# Tuning a two-helix minibinder, side chain by side chain

The starting design is a 69-residue minibinder that lays two helices, joined by a loop, against a mostly helical patch of its target. That target is an alkyl hydroperoxide reductase subunit C/thiol specific antioxidant domain-containing protein from Bacillaceae.

Target sequence: MDFSLPQLSTNQTWQLSKEAAGRAVMLTFWTSWCPDSERDLAAKMPLAAHADQNKLQFVTVNVTGREGDVDLQAYLQKRGWDFLVLQDRGTALYDHFNCKGVPTTVLLNNRHEQTAQFGEQAKLPDILAELASLID

Starting binder: SRALLRELRRRLRATRALVQRIFRRLGPPDVTGGEAEADYRRGAEALIEAALQTVREDMAAKRRRALAQ

Backbone model:
Amino acid sequence: MDFSLPQLSTNQTWQLSKEAAGRAVMLTFWTSWCPDSERDLAAKMPLAAHADQNKLQFVTVNVTGREGDVDLQAYLQKRGWDFLVLQDRGTALYDHFNCKGVPTTVLLNNRHEQTAQFGEQAKLPDILAELASLID
Amino acid sequence: SRALLRELRRRLRATRALVQRIFRRLGPPDVTGGEAEADYRRGAEALIEAALQTVREDMAAKRRRALAQ
């Protein structure tokens, strides 16, 4: 599968098949107003900060169509977060994955086939178990 | 209650082992120096703690439901 979205930080297009070629991907769909999204991103930060990006790309998608009037750069800076943020086209990618809420975590293998999806009720160890299976 | 305690301990060990396996496989970034290695170790322990806390909360909820029955 493939998609292209603008990066929040640069407004440059990020394309899955080009930027993550040959790499597994963890996608996290989130909004700034959601406390569960914030907790989920915070818990994943050690992985985002320390994983070798040549093996696993940590990618987040802000569900722009569900945001209000918010300064996302300020939101991230306040938390010391510098991970990749893609801006959804409204809810287009969110709807493509049939997300039922935020946070949603999607795992893609190194051929960018979806291998798992976790909704807002998922627990971090369950996500990590599928990630471990994916990168073995 | 002994069964629940054994289950909690088993899940905590499995979760720690899981995170350790992930970090062994994904390795630190291509950086050198003692501070970079120390930062990697702090990151691994932070992910371990976040995952273990989730297990503790889940088991506490499971214990509350069992006591209510």
């Amino acid at each position: 599968m493939d998609f292209s979205l603008p990066q929040l930080s640069t407004n440059q297009t990020w394309q899955l098949s080009k930027e993550a070629a040959g790499r597994a991907v963890m996608l996290t769909f989130w909004t700034s107003w959601c406390p569960d999204s914030e907790r989920d991103l915070a818990a994943k930060m050690p992985l985002a900060a320390h994983a070798d990006q040549n093996k696993l790309q940590f990618v987040t998608v802000n569900v722009t169509g569900r945001e209000g009037d918010v300064d996302l750069q300020a939101y991230l800076q306040k938390r010391g977060w510098d991970f990749l943020v893609l801006q959804d086209r409204g809810t287009a990618l969110y709807d493509h994955f049939n997300c039922k809420g935020v946070p949603t975590t999607v795992l893609l293998n190194n051929r960018h086939e979806q291998t798992a999806q976790f909704g807002e009720q998922a627990k971090l160890p369950d996500i990590l178990a599928e990630l471990a299976s994916l990168i073995d | 209650s002994r069964a629940l305690l054994r289950e909690l301990r088993r899940r905590l060990r499995a979760t720690r082992a899981l995170v350790q396996r992930i970090f062994r496989r994904l390795g630190p970034p291509d950086v050198t120096g003692g501070e970079a290695e120390a930062d990697y170790r702090r990151g691994a322990e932070a992910l371990i703690e976040a995952a273990l806390q989730t297990v503790r909360e889940d088991m506490a909820a499971k214990r509350r439901r069992a006591l209510a029955q």

The binder's first helix follows the target from Pro125 to Asp136, and its end forms backbone hydrogen bonds with target Asp52 and Lys55. The second helix covers target Ala43, Pro46, Lys123, Pro125 and Leu128.

All structures and binding changes here are computed, and none has been checked by experiment. Each mutant is built on the running best, initially the starting design, and compared with it.

## Across the helices and loop

What happens when binder Ile22 goes to Val, Pro29 to Ala and Ala50 to Val? Ile22 touches target Leu128, Leu131 and Ala132, Ala50 meets target Ala43, and Pro29 has no lasting partner. The trio is predicted to be neutral and is not kept. Val22 loses Leu131, but binder Leu26 picks it up, which may compensate.

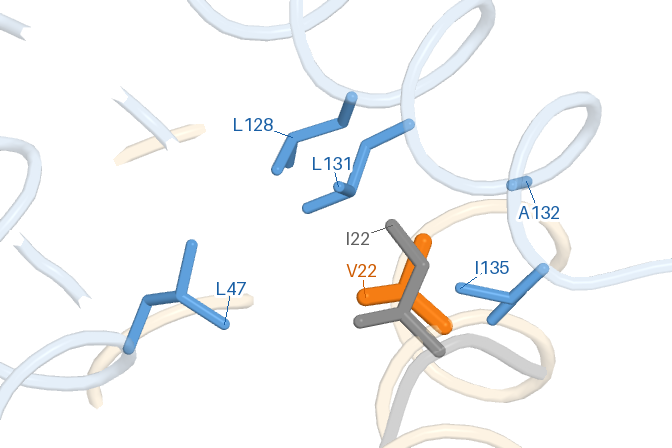
Ile22 to Val, with the old side chain gray, the new one orange, and target residues including Leu128, Leu131 and Ala132 blue. Dashes in these pictures mark polar contacts in a single prediction; the text goes by what most predictions agree on, which may be fewer bonds.

How about Thr15 to Met, Gly27 to Tyr and Leu47 to Tyr in the binder? Thr15 rests on target Pro125, Gly27 skims target His50, Asp52 and Lys55, and Leu47 sits against target Pro46 and Leu128. Predicted affinity falls sharply, and the binder can no longer be placed reliably. Crowding by Tyr47 is plausible, though any of the three could contribute.

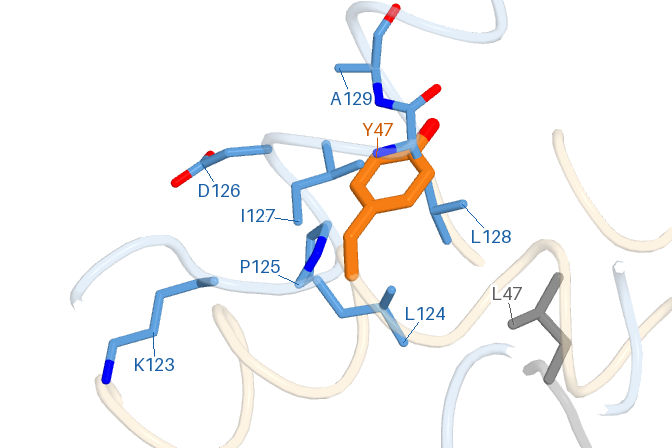
Leu47 to Tyr, laid onto the earlier design's pose, near target Leu124, Pro125 and Leu128.

What do binder Pro29 to His and Asp39 to Leu do? Pro29 makes no regular contact, while Asp39 grazes target His50. The pair is predicted to weaken binding. His29 hydrogen-bonds to target Lys55 and Leu39 leans on His50, yet binder Thr54 loses target Lys123 and Pro125, and binder Ile22 loses target Leu131. The new contacts may come at the expense of the fit elsewhere.

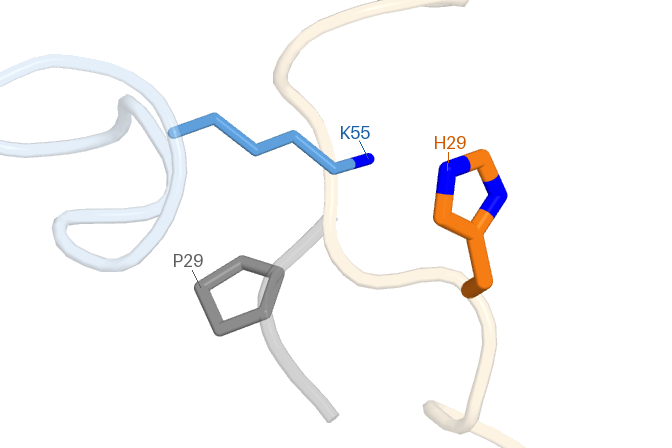
Pro29 to His beside target Lys55, with the old binder laid onto the new pose.

What if binder Leu18 goes to Pro, Leu47 to Val and Ala51 to Met? All three adjoin target Leu128. Leu18 also meets the target's Ala129 and Leu47 its Pro46, while Ala51 brushes its Leu124 and Pro125. The result is a large predicted loss, with no trustworthy bound arrangement. Proline disrupts helices, valine shortens the reach and methionine needs room, so each is a suspect.

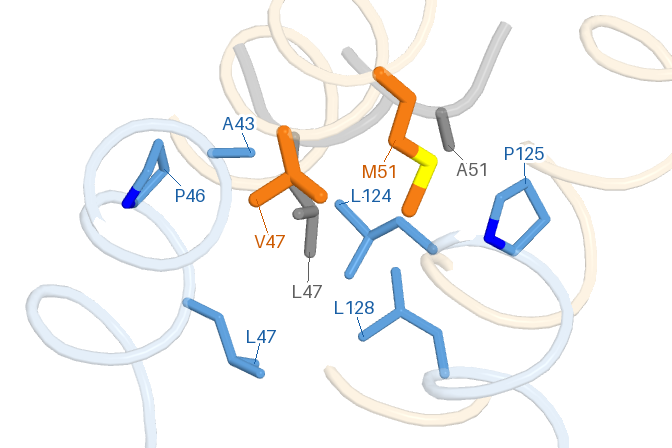
Leu47 to Val and Ala51 to Met, with target Pro46, Leu124, Pro125 and Leu128.

Does binder Thr54 to Ser matter? The threonine lies against target Lys123 and Pro125. Predicted affinity rises, and this mutant becomes the running best. Ser54 retains only Pro125, while target Pro46 trades binder Ala46 for Phe23. Dropping a methyl group may let the helices settle more comfortably.

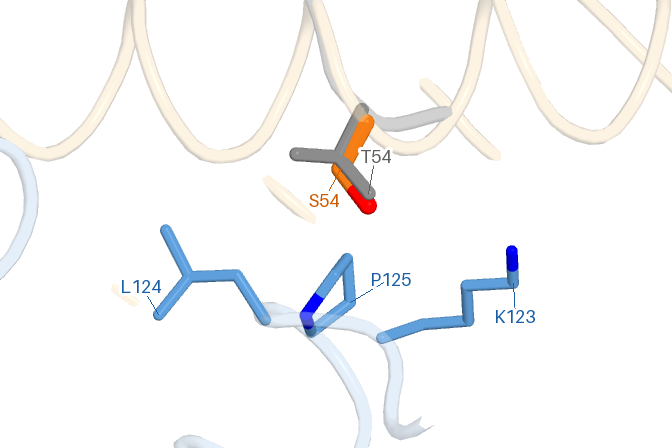
Thr54 to Ser beside target Lys123, Leu124 and Pro125.

## The hydrophobic patch and its surroundings

What comes of reversing a charge with binder Arg24 to Glu? The arginine has no consistent target partner. Predicted affinity holds level, so the running best stands. Glutamate finds no partner either, which probably explains the indifference.

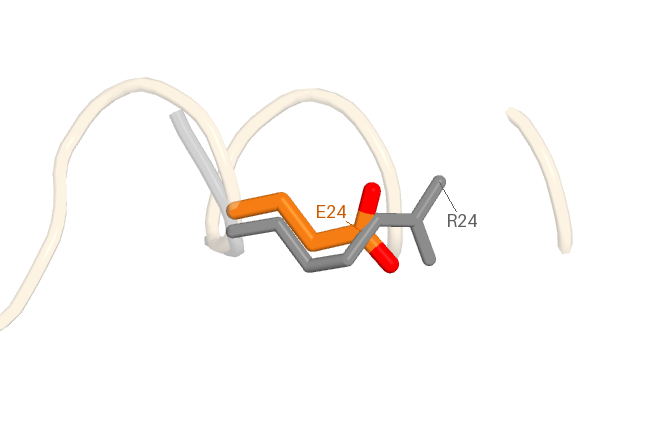
Arg24 to Glu, with no target residue close enough to draw.

How does binder Leu47 to Trp fare? In the running best, this leucine contacts the target's Pro46, Leu47 and Leu128. The mutation is predicted to destabilize the complex severely. Trp47 reaches target Leu131 and hydrogen-bonds to the backbone of target Ala43, but it loses Pro46, as does binder Phe23, and binder Ala50 leaves Ala43. The large ring seems to disturb the packing around it.

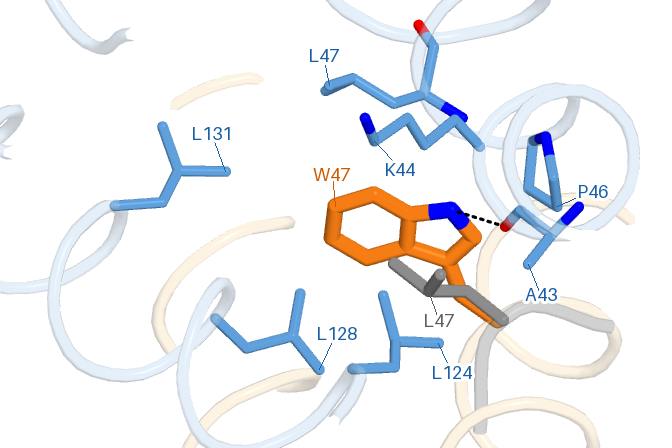
Leu47 to Trp among target Ala43, Pro46, Leu47, Leu128 and Leu131.

And binder Leu18 to Val with Arg25 to Met? Leu18 touches target Leu128 and Ala129, while Arg25 lies on target Ile135 and hydrogen-bonds through its backbone to target Lys55. Predicted binding is about the same, and neither is kept. Val18 gives up Ala129, whereas Met25 preserves both contacts and adds target Ala132 and Asp136. A backbone bond needs no particular side chain, which may explain the tolerance at 25.

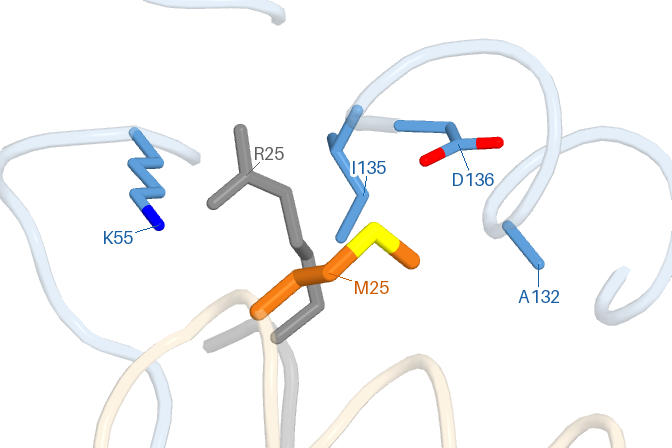
Arg25 to Met with target Lys55, Ala132, Ile135 and Asp136.

What follows from binder Thr15 to Leu, Phe23 to Trp and Ser54 to Met? Thr15 and Ser54 both touch target Pro125, and Phe23 meets target Pro46 and Leu47. Predicted affinity falls steeply. Leu15 holds Pro125, Trp23 swaps Pro46 for target His50, and Met54 shifts to target Lys123 and Leu124. The combined bulk may unseat the helices, but no single mutation can be blamed.

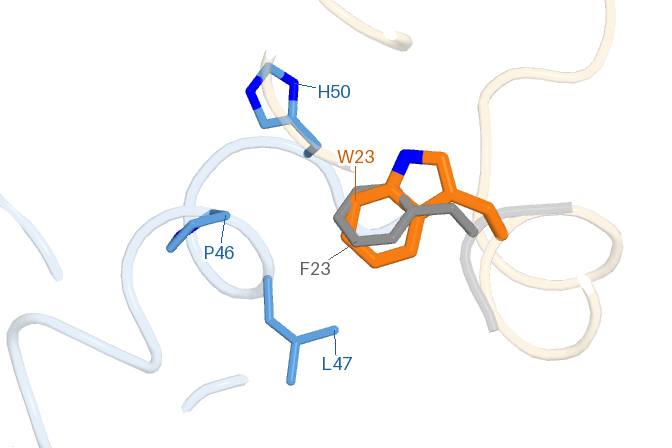
Phe23 to Trp beside target Pro46, Leu47 and His50.

Does binder Asp39 to Glu alter anything? The aspartate only just reaches target His50. The mutation is predicted to be neutral and is left behind. Glu39 touches His50 just as lightly, so the extra length apparently adds little.

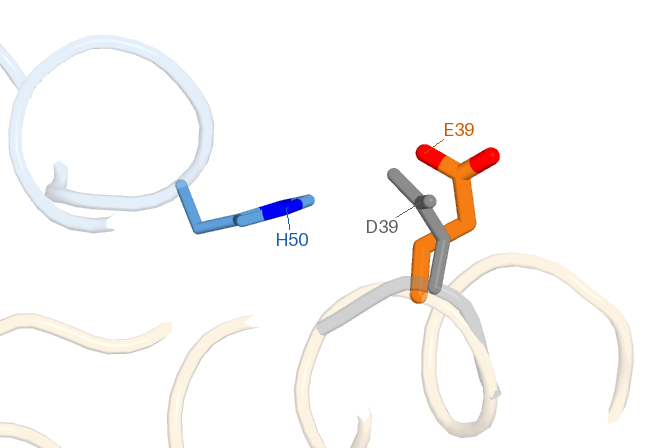
Asp39 to Glu near target His50.

What about Asp30 to Ser, at a binder loop position with no stable target contact? There is no appreciable predicted change, and the running best stays. Binder Arg25 gains target Asp136, but Ser30 remains unengaged, probably too far away to matter much.

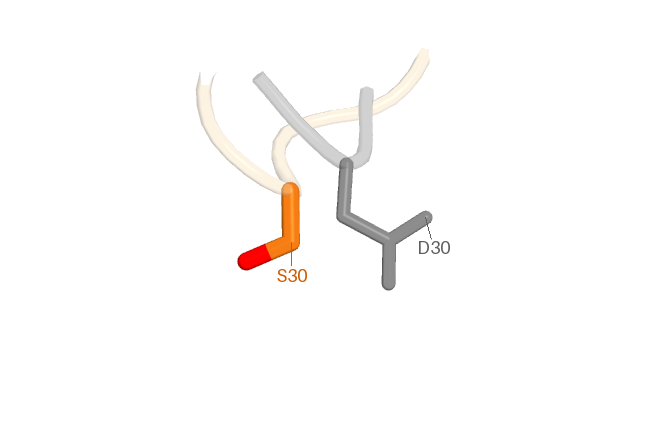
Asp30 to Ser, with no target residue within drawing range.

What is the effect of binder Leu18 to Glu, where leucine covers target Leu128 and Ala129? It is predicted to be neutral, and Leu18 stays. Glu18 disengages and several other contacts lapse, but binder Val19, Leu26 and Tyr40 pick up target Leu128, Leu131 and His50, respectively. The charge can probably escape toward water while other residues fill in.

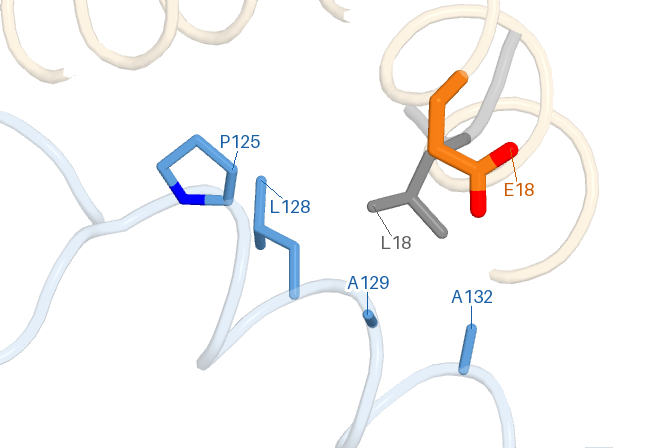
Leu18 to Glu with target Pro125, Leu128, Ala129 and Ala132.

## Along the second helix and around the loop

How do binder Ala46 to Ser, Leu47 to Glu and Val55 to Ala play out? Ala46 and Val55 lightly touch target Pro46 and Pro125, respectively, and Leu47 nestles among target Pro46, Leu47 and Leu128. The set is predicted to weaken binding drastically, leaving no dependable model of the complex. Burying a charge at 47 is a likely cause, although this mutant does not isolate it.

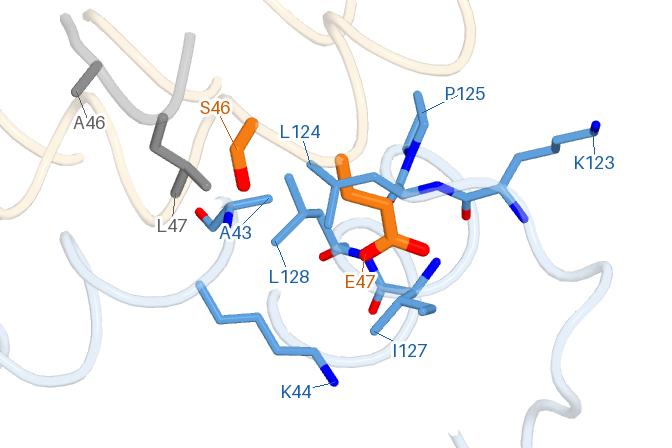
Leu47 to Glu and Ala46 to Ser, laid onto the earlier design's pose, near target Ala43, Leu124 and Leu128.

What does binder Ala51 to Leu bring? The alanine makes glancing contact with target Leu124, Pro125 and Leu128. The predicted loss is large. Leu51 presses against all three, while binder Thr15, Ile22 and Phe23 lose target Pro125, Leu131 and Pro46, respectively. It probably acts as a wedge that lifts the first helix.

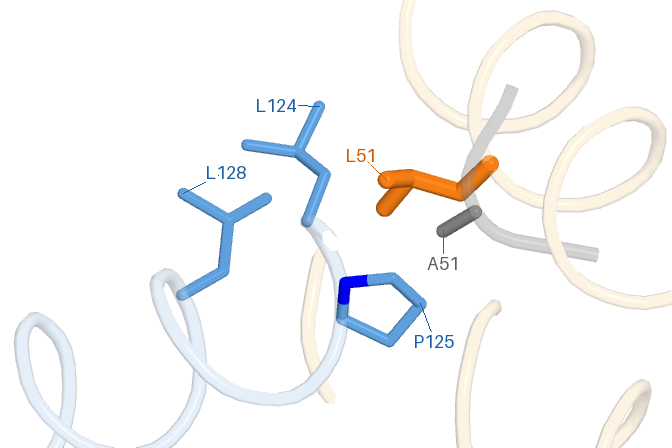
Ala51 to Leu facing target Leu124, Pro125 and Leu128.

What if binder Gln20 to Glu and Thr32 to Val accompany Asp39 to Glu? Only Asp39 reaches the target, faintly, at His50. Predicted affinity hardly moves, so none carries forward. Glu39 now makes a backbone hydrogen bond to His50, perhaps worth little because water offers similar bonds.

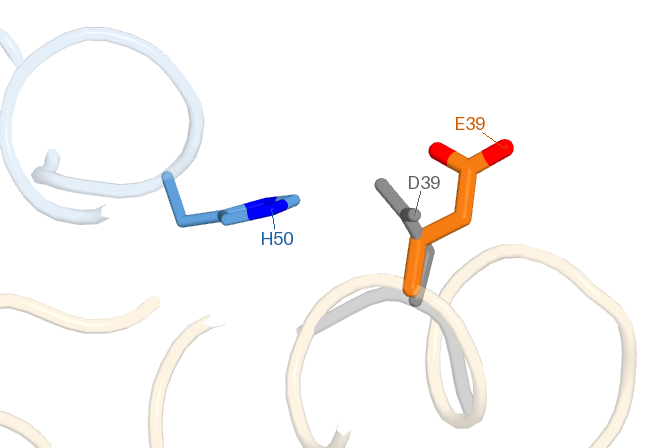
Asp39 to Glu alongside target His50.

Where does binder Leu47 to His lead? The leucine's partners are again target Pro46, Leu47 and Leu128. The mutation is predicted to be strongly deleterious. His47 keeps all three and adds a hydrogen bond to the backbone of target Ala43, so contacts alone do not explain it. Stripping water from a polar ring may cost more than that bond repays.

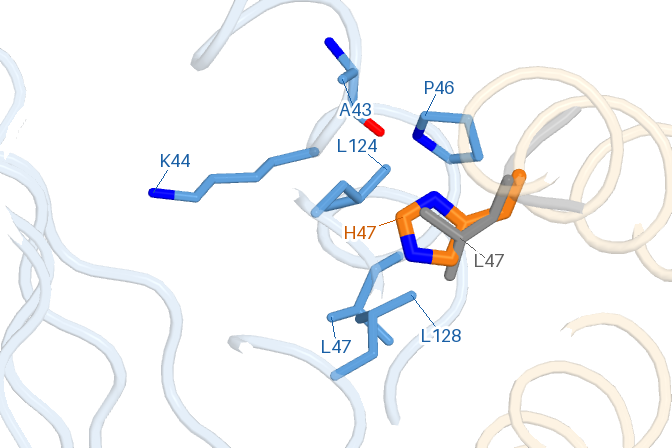
Leu47 to His among target Ala43, Pro46, Leu47 and Leu128.

What happens with binder Leu5 to Asp, Asp30 to Ser and Ala44 to Glu? None of the original residues holds on to the target. Together the mutations give a predicted gain, and all three enter the running best. The new side chains stay unengaged too, while binder Arg25 gains target Asp136 and binder Leu26 loses target Leu56. These shifts offer no clear explanation. Ser30 alone was neutral, so the added negative charges or the combination may be responsible.

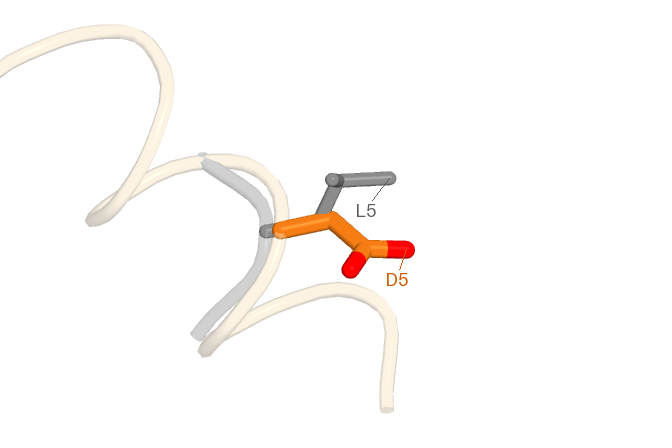
Leu5 to Asp, with no target residue near enough to show.

And binder Gly27 to Arg with Gly43 to Leu? Gly27 now has no persistent partner, and Gly43 skims target Pro46 and His50. The pair is predicted to strengthen binding and is carried forward. Leu43 settles on target Pro46, Ala49 and His50, while Arg27 only brushes His50 and target Asp52. Binder Phe23 and Leu26 gain backbone hydrogen bonds to His50 and Asp52, respectively. Leucine plausibly fills a gap and steadies the helix, though neither mutation was tried alone.

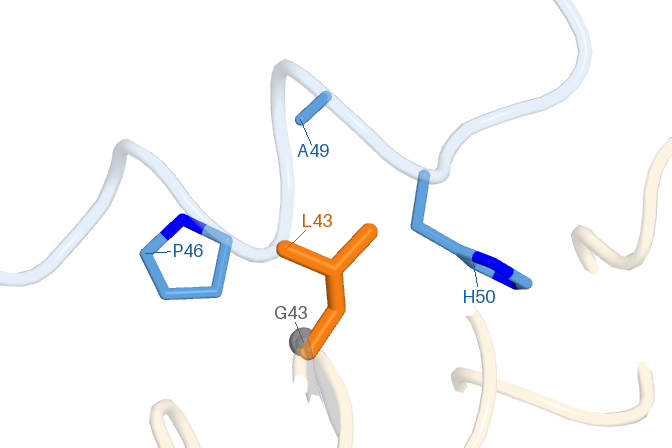
Gly43 to Leu against target Pro46, Ala49 and His50.

## The whole interface

That mutant is the overall best, with predicted binding far stronger than the starting design's. It carries Leu5 to Asp, Gly27 to Arg, Asp30 to Ser, Gly43 to Leu, Ala44 to Glu and Thr54 to Ser.

Final binder: SRALDRELRRRLRATRALVQRIFRRLRPPSVTGGEAEADYRRLEEALIEAALQSVREDMAAKRRRALAQ

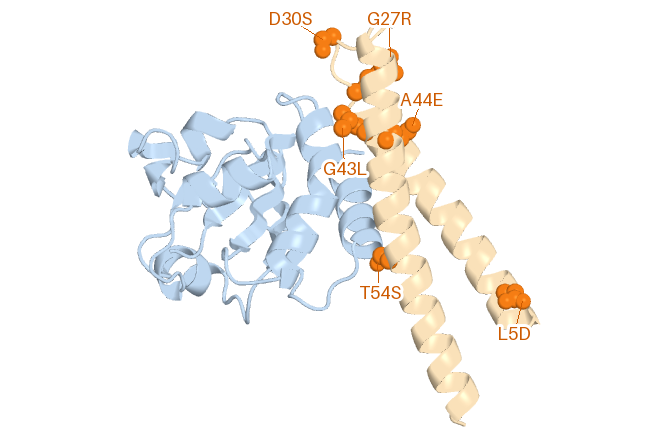
The final complex, with the target pale blue, the binder pale orange and side chains that differ from the start as orange spheres.

The predictions favor a snug nonpolar center, with binder Leu47 and Ile22 against target Leu128. Position 47 looks especially demanding: tryptophan and histidine each bring a large predicted loss, as does every combination that replaces the leucine. Nearby, small side chains are preferred, with alanine at binder position 51 and serine at 54 beside target Pro125.

Around target His50, the favored design offers Phe23, Tyr40 and Leu43, the last introduced together with Arg27. Binder Arg25 and Leu26 supply backbone hydrogen bonds to target Lys55 and Asp52 while their side chains cover target Ile135. Binder positions 18, 24 and 30 tolerate the single changes tried, and Asp5, Ser30 and Glu44 are favored as a group despite making no direct contact.

The predictions argue against aromatic or polar residues at binder position 47, added bulk at 51, and new local contacts that cost packing elsewhere along the helices.